# Fitting a nanobody to a PD(D/E)XK endonuclease domain

The surface covered by this nanobody combines a helix rich in charged side chains, strands bearing hydrophobic residues, and a loop that runs from nonpolar to acidic. It belongs to a PD(D/E)XK endonuclease domain-containing protein from Lactobacillales.

Target sequence: MEKLNFTEMSPRFKEHRNFLKLSSVLVDYGYMCSWLPVDDQGADFIAVHCKTNHVLKIQLKGRVSVERKYFGKDIYMAFPINDRKPLENWMIVPHDKLVKIFISASSWEKLGGRSSGRVPLKILNDVKKISIIEPVNLR

Starting nanobody: QLQLVESGGGLVQAGGSLRLSCTASGSGYNMGWFRQGPGKEREFVAYIMSVNDFTYYADSVKGRFTISRDNAKNTLYLQMNSLKSEDTAVYYCAATNAGTSRGDAVWGKGTRVTVSS

The two are predicted to dock like this:
Amino acid sequence: MEKLNFTEMSPRFKEHRNFLKLSSVLVDYGYMCSWLPVDDQGADFIAVHCKTNHVLKIQLKGRVSVERKYFGKDIYMAFPINDRKPLENWMIVPHDKLVKIFISASSWEKLGGRSSGRVPLKILNDVKKISIIEPVNLR
Amino acid sequence: QLQLVESGGGLVQAGGSLRLSCTASGSGYNMGWFRQGPGKEREFVAYIMSVNDFTYYADSVKGRFTISRDNAKNTLYLQMNSLKSEDTAVYYCAATNAGTSRGDAVWGKGTRVTVSS
Repeated sequence: MEKLNFTEMSPRFKEHRNFLKLSSVLVDYGYMCSWLPVDDQGADFIAVHCKTNHVLKIQLKGRVSVERKYFGKDIYMAFPINDRKPLENWMIVPHDKLVKIFISASSWEKLGGRSSGRVPLKILNDVKKISIIEPVNLR
Repeated sequence: QLQLVESGGGLVQAGGSLRLSCTASGSGYNMGWFRQGPGKEREFVAYIMSVNDFTYYADSVKGRFTISRDNAKNTLYLQMNSLKSEDTAVYYCAATNAGTSRGDAVWGKGTRVTVSS
């Protein structure tokens, strides 16, 4: 039985795989993850802490991005530092704090969002500081 | 195949109460209630996780609605109190497994709730 190469997976299968791998990381932090069949104000899935019942509302992305529709909704963004290395260096970052770092105030007002294939080197340390986990590989 | 059958919808006056039921043909699922109002998209209402019985509610229904389940009957409930006209919708039961892809949820046919003023 052979492993399927990540590059051969459909976008939907990649999303499912990344959810499962990230869920396995979060379980060691005490969180149980579940997809929402219909999203709750932009969350793809919830993670619930087994002892505290703290809830993380998480949007799963293939690359760093911010969007107006997630603003003010206590959403966390999960993504790899570099979409050319999609199995490496995943972070979970509060959306609204990421807005303050990743996009200028004027571009936010005018465009309502930004997306990039990788986290720019100039801001990488700032983004790591606001991540709720150390960068992790989803192998 | 998992099947879900909702019941308990009807006409009720504002401020009233109604209890919805969803009977499942199997067990071990995360389950929830969702609704679609006139001219609106389907939206999340309430969810219960199978593993730890954790319940989660949309802000618009917190304190008014209670989700629960009876494992002996494979039945999910939604107790709706202090109903408002904006609660008027078709209510759907849905089920997922842990690790289920988003598109693999099983849906019931829905039950209509009308809240009159």

Numbering is sequential along each chain and follows no antibody scheme. All structures and effects on binding are computed estimates, not measurements. Each design is made from, and compared with, the best so far, called the parent.

## CDR3 and the target helix

The first design, Gly99Tyr/Arg102Leu, alters the binder's third binding loop, CDR3. Gly99 grazes target His16, while Arg102 lies against target Trp35 and forms a salt bridge with Asp44. The pair is likely a large setback, and no reliable complex is predicted. Leucine cannot pair with an acid, which may explain the result, although Tyr99 could contribute.

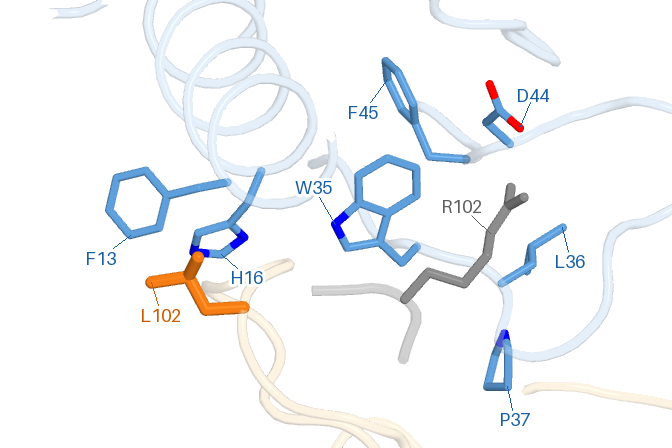
Arg102Leu laid onto the parent's pose near target Trp35 and Asp44, with the old side chain gray, the new one orange and target residues blue. Each close-up shows one of several predicted models, with close polar atoms joined by dashes; the text counts only contacts that most of the models share.

Gly99Phe/Gly103His replaces the same glycine and another whose backbone hydrogen-bonds to target Arg12. Modelled with the target, this variant is seemingly a stronger binder and becomes the parent. The Phe99 backbone bonds to target His16, and His103 rests on target Arg12 and bonds to Glu15. Binder Arg102 gains a hydrogen bond to the target's Leu36 backbone. Together these apparently outweigh a lost salt bridge between binder Asp104 and target Arg12.

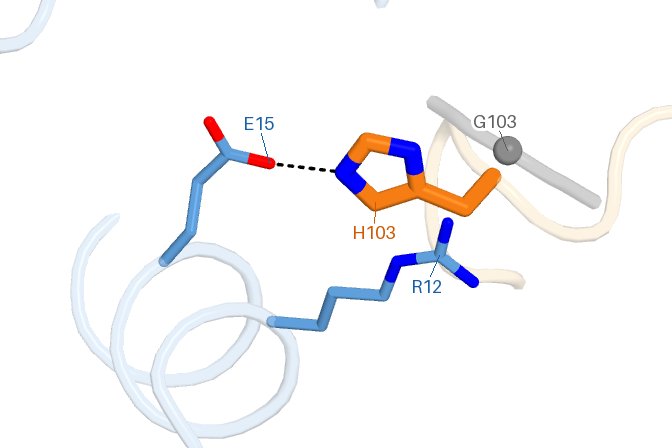
Gly103His beside target Arg12 and Glu15.

Met49Ile/Thr100Ser/Ser101Tyr changes a CDR2 methionine lying on target Met32, Ser34 and Val48, and two CDR3 residues that brush target His16 and Trp35. With these in place, the nanobody is predicted to bind better, and all three are kept. Ile49 and Ser100 make only light contact, but Tyr101 fits against target Arg12, Glu15, His16 and Trp35, hydrogen-bonding to Glu15 as binder His103 ceases to. Binder Asn30 and Tyr47 lose their bonds to target Ser34. The tyrosine's broad contact may compensate, though no replacement is tested alone here.

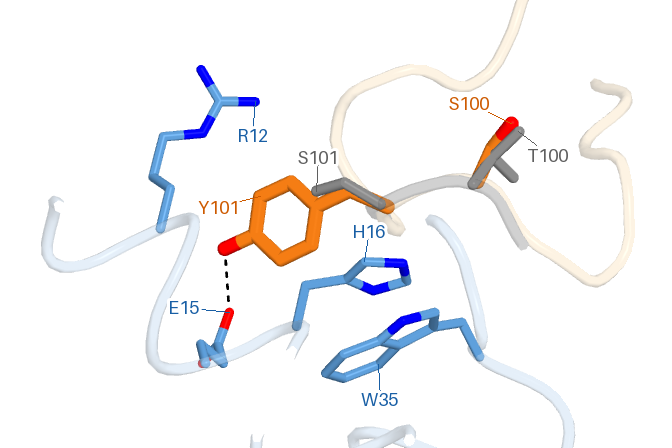
Thr100Ser/Ser101Tyr beside target Arg12, Glu15, His16 and Trp35.

## Across the target strands

In Asn30Leu/Tyr101Trp, the old CDR1 asparagine skims target Ser34 and the tyrosine bonds to target Glu15. The prediction: a much worse binder. Leu30 meets target Ser34, Pro37 and Ile46, and Trp101 meets target Arg12, Phe13 and His16. The nanobody shifts, and its Tyr56 leaves target Asp40 and Ile46, suggesting that the new side chains fit at the expense of existing contacts.

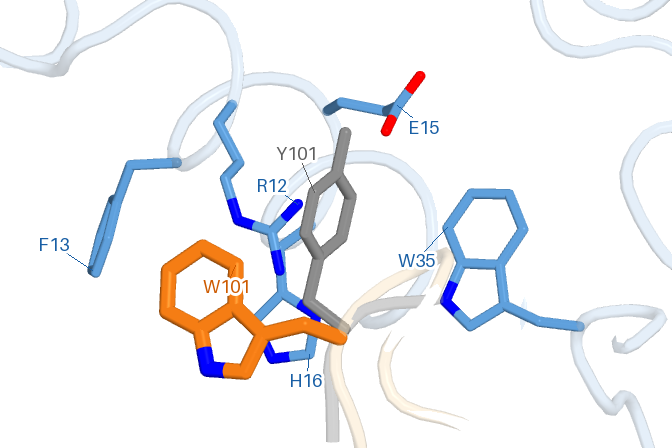
Tyr101Trp among target Arg12, Phe13, Glu15, His16 and Trp35.

Ile49Arg/Arg102Ser replaces an isoleucine in light contact with target Ser34, Ile46 and Val48, and the arginine paired with target Asp44. Predicted affinity goes down sharply, and no dependable pose emerges. Losing the salt bridge and placing a charge beside hydrophobic strands could both be costly.

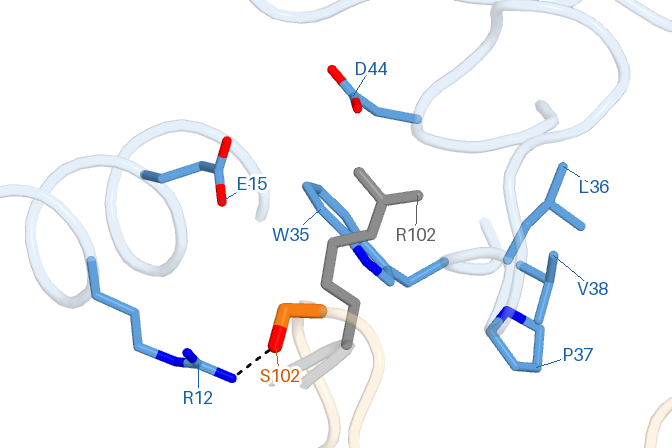
Arg102Ser near target Trp35, Leu36 and Asp44.

Ile49Phe changes that loosely seated isoleucine alone. It is likely a setback for predicted binding. The ring covers target Met32, Ser34, Ile46 and Val48, and binder Asn30 and Tyr47 regain their bonds to Ser34, although Tyr47 leaves target Pro37. These mostly richer contacts do not explain the decline.

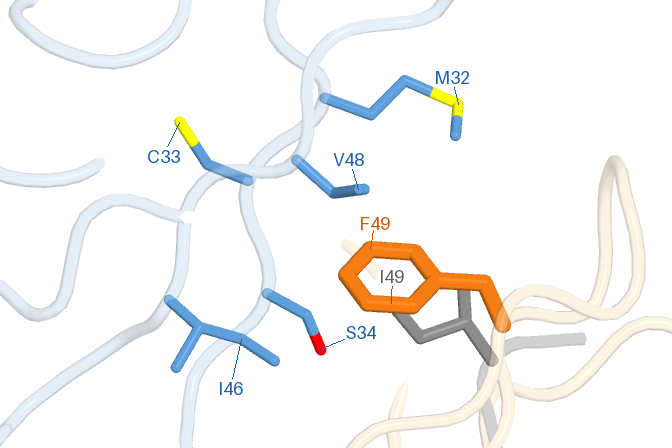
Ile49Phe beside target Met32, Ser34, Ile46 and Val48.

Tyr56Lys/Tyr101His/Arg102Ser replaces the partners of three target acids, Asp40, Glu15 and Asp44 respectively. Binder Tyr56 also lies across target Ile46, Val55 and Lys57. The modelled variant is seemingly a far weaker binder and cannot be placed with confidence, perhaps because several polar anchors change at once.

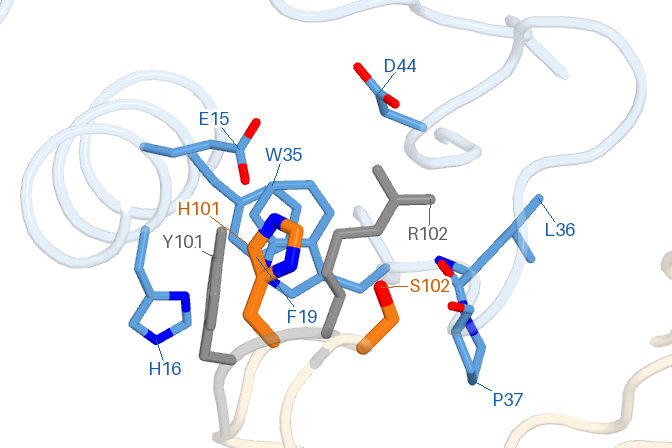
Tyr101His/Arg102Ser laid onto the parent's pose near target Glu15, His16, Trp35 and Asp44.

## The edge at target His16

Ser100Gly removes the side chain of a residue that only grazes target His16 and Trp35. With glycine in place, the nanobody is expected to bind better, and this design becomes the parent. Gly100 touches the target just as lightly, but binder Arg102 now also rests on target Leu36. Glycine's backbone freedom may help the loop settle.

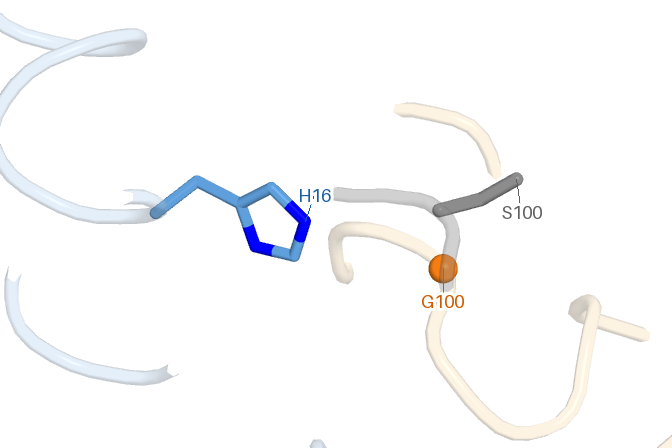
Ser100Gly beside target His16.

Gly100Val/Arg102Asn replaces that glycine and the arginine contacting target Trp35, Leu36 and Asp44. The computed result: a much worse binder, with no trustworthy pose. Branched valine may restrict the loop, while asparagine lacks arginine's reach and charge.

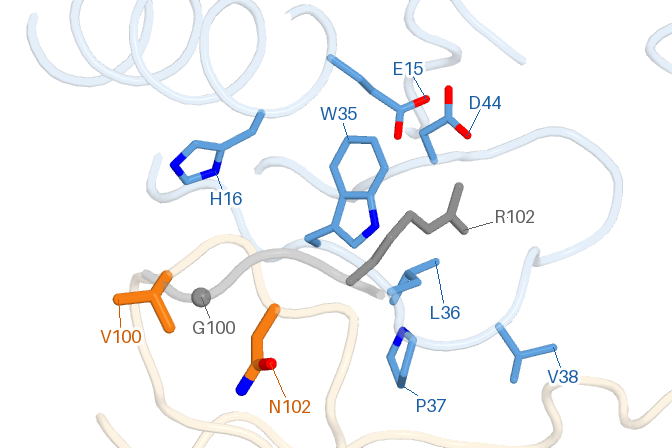
Gly100Val/Arg102Asn near target His16, Trp35, Leu36 and Asp44.

Val51Asp/Phe99Leu/Gly100Ser changes a valine resting on target Met32 and two residues beside target His16. Predicted affinity falls steeply. Leu99 keeps the backbone bond to His16, but Asp51 finds no stable partner, and binder Arg102 and His103 lose their packing against target Leu36 and Arg12 respectively. Serine undoes the earlier gain, and a carboxylate probably suits the methionine surface poorly.

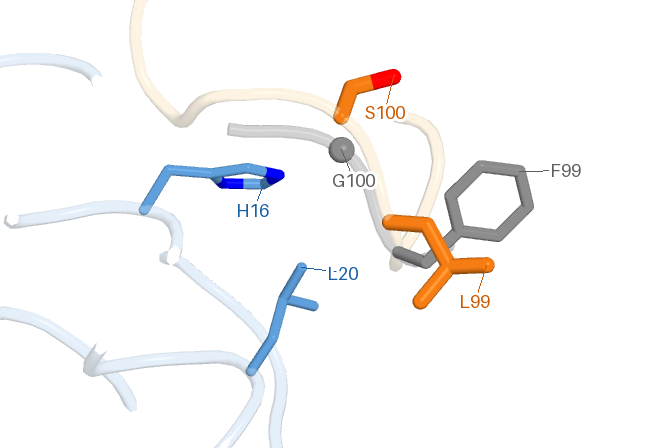
Phe99Leu/Gly100Ser beside target His16 and Leu20.

## Around the target loop and Asp44

Thr96Val/Tyr101Met/Arg102Asn alters a threonine skimming target Pro37 and the partners of target Glu15 and Asp44. It is likely a major setback for predicted binding. Val96 lies against target Trp35 and Pro37, Met101 merely brushes His16, and Asn102 meets Arg12. The nanobody shifts, drawing its Phe44 and Tyr56 off target Asp40. The added nonpolar contact apparently cannot replace the polar anchors.

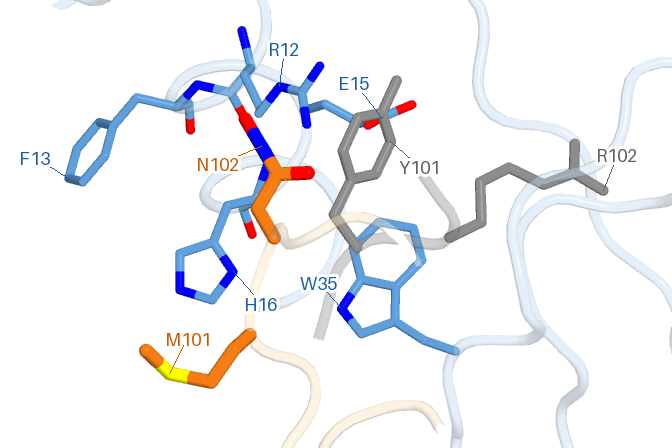
Tyr101Met/Arg102Asn near target Arg12, Glu15, His16 and Trp35, with the parent laid onto the new pose.

Phe54His/Tyr101His/Arg102Thr changes the same tyrosine and arginine, plus a CDR2 ring covering target Val48, Asn53 and Val55. In the model, this variant is seemingly much weaker and has no reliable placement. A more polar ring on the strands may compound the loss of the CDR3 contacts.

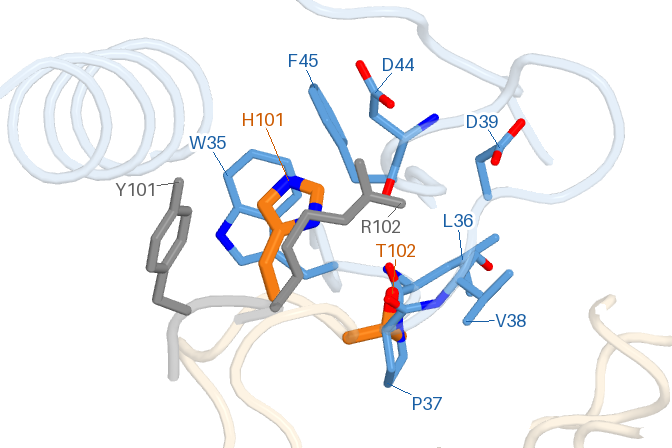
Tyr101His/Arg102Thr laid onto the parent's pose near target Trp35, Leu36 and Asp44.

Tyr47Arg/Arg102Ser replaces a tyrosine lying on target Leu36 and Pro37, along with the partner of Asp44. With both in place, the nanobody is predicted to bind far worse, and its position is uncertain. An arginine at this new site seemingly cannot stand in for the one removed.

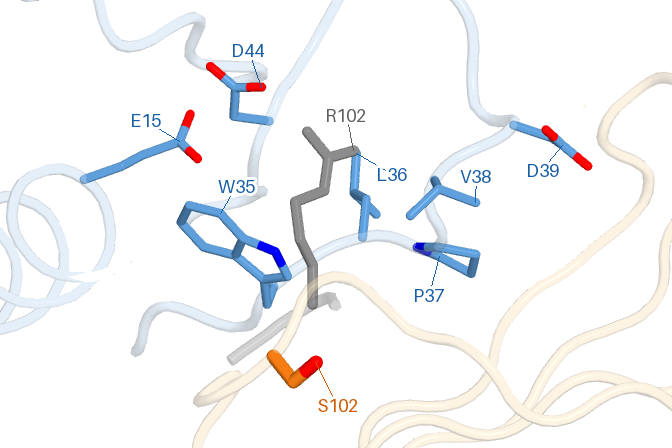
Arg102Ser near target Trp35, Leu36, Pro37 and Asp44.

## The helix face at target Glu15

In Asp53Gly/Tyr101Ser/His103Arg, the old aspartate has no lasting target contact, the tyrosine spans the target helix and Trp35, and the histidine rests on target Arg12. The prediction: a far worse binder. Gly53 also finds no partner, Ser101 only grazes target His16 and Trp35, and Arg103 sits against target Arg12. Lost packing and repulsion between like charges are both plausible causes.

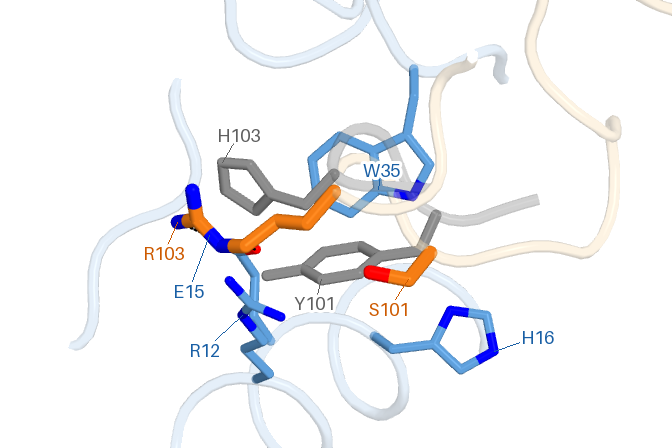
Tyr101Ser/His103Arg beside target Arg12, Glu15, His16 and Trp35.

Tyr101Phe removes only the hydroxyl from the residue that bonds to target Glu15. Predicted affinity goes down sharply. The ring now touches target Arg12, Phe13 and His16, leaving Glu15 and Trp35, and binder Arg102 and His103 also lose some packing. The hydroxyl therefore appears to position both the ring and its neighbours.

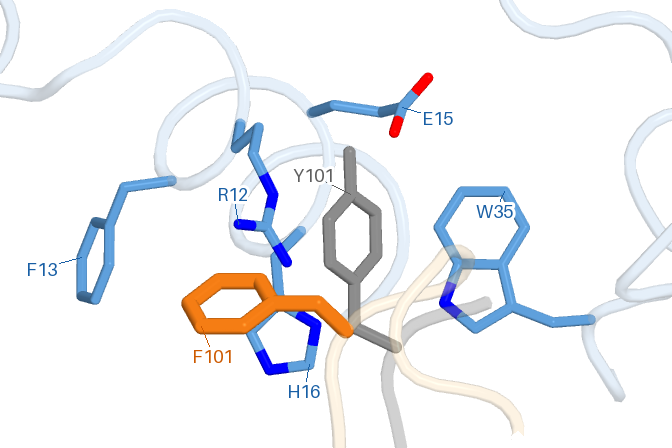
Tyr101Phe among target Arg12, Phe13, Glu15, His16 and Trp35.

Tyr101Pro replaces the whole aromatic group between the target helix and Trp35. By prediction, it is likely a large setback. Proline contacts only target His16, and binder Arg102 again loses its packing on target Leu36. The small, rigid residue probably cannot span this site.

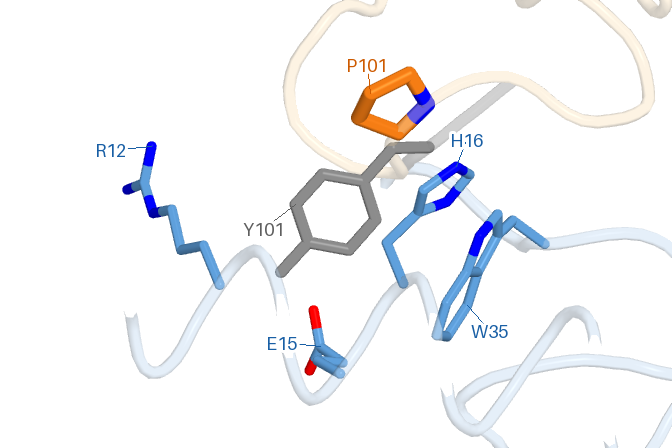
Tyr101Pro beside target Arg12, Glu15, His16 and Trp35.

## The whole interface

The best design carries Met49Ile/Gly99Phe/Thr100Gly/Ser101Tyr/Gly103His. It is predicted to bind far better than the starting nanobody, and its interface is modelled with confidence.

Final sequence: QLQLVESGGGLVQAGGSLRLSCTASGSGYNMGWFRQGPGKEREFVAYIISVNDFTYYADSVKGRFTISRDNAKNTLYLQMNSLKSEDTAVYYCAATNAFGYRHDAVWGKGTRVTVSS

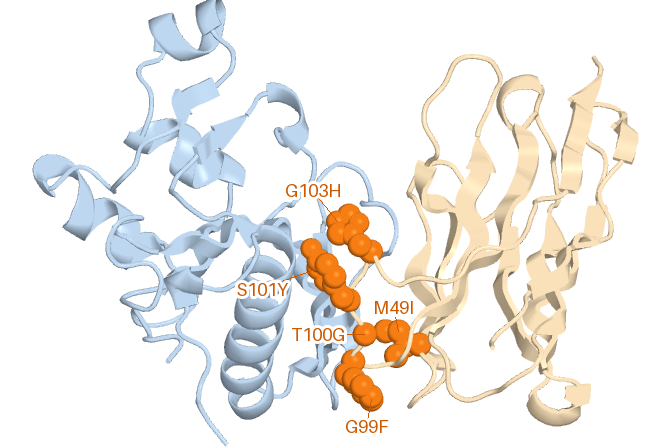
The final complex, with the target pale blue, the binder pale orange and side chains that differ from the start as orange spheres.

The predictions favor a CDR3 that pairs with two target acids while packing against target Trp35. Binder position 101 calls for tyrosine, whose hydroxyl reaches Glu15; even phenylalanine falls well short. Position 102 appears to need arginine to reach Asp44, since every design lacking it fares far worse, though it is never replaced alone. Glycine is preferred to serine at 100, and Phe99 and His103 are favored as a pair.

Elsewhere, binder Phe34, Tyr47 and Trp107 cover the target loop from Leu36 to Val38, and Phe44 and Tyr56 meet target Asp40. Binder Val51 and Phe54 give the target strands nonpolar partners. The predictions argue against phenylalanine at 49 and, more tentatively, against new charges facing the hydrophobic patches or a positive charge beside target Arg12.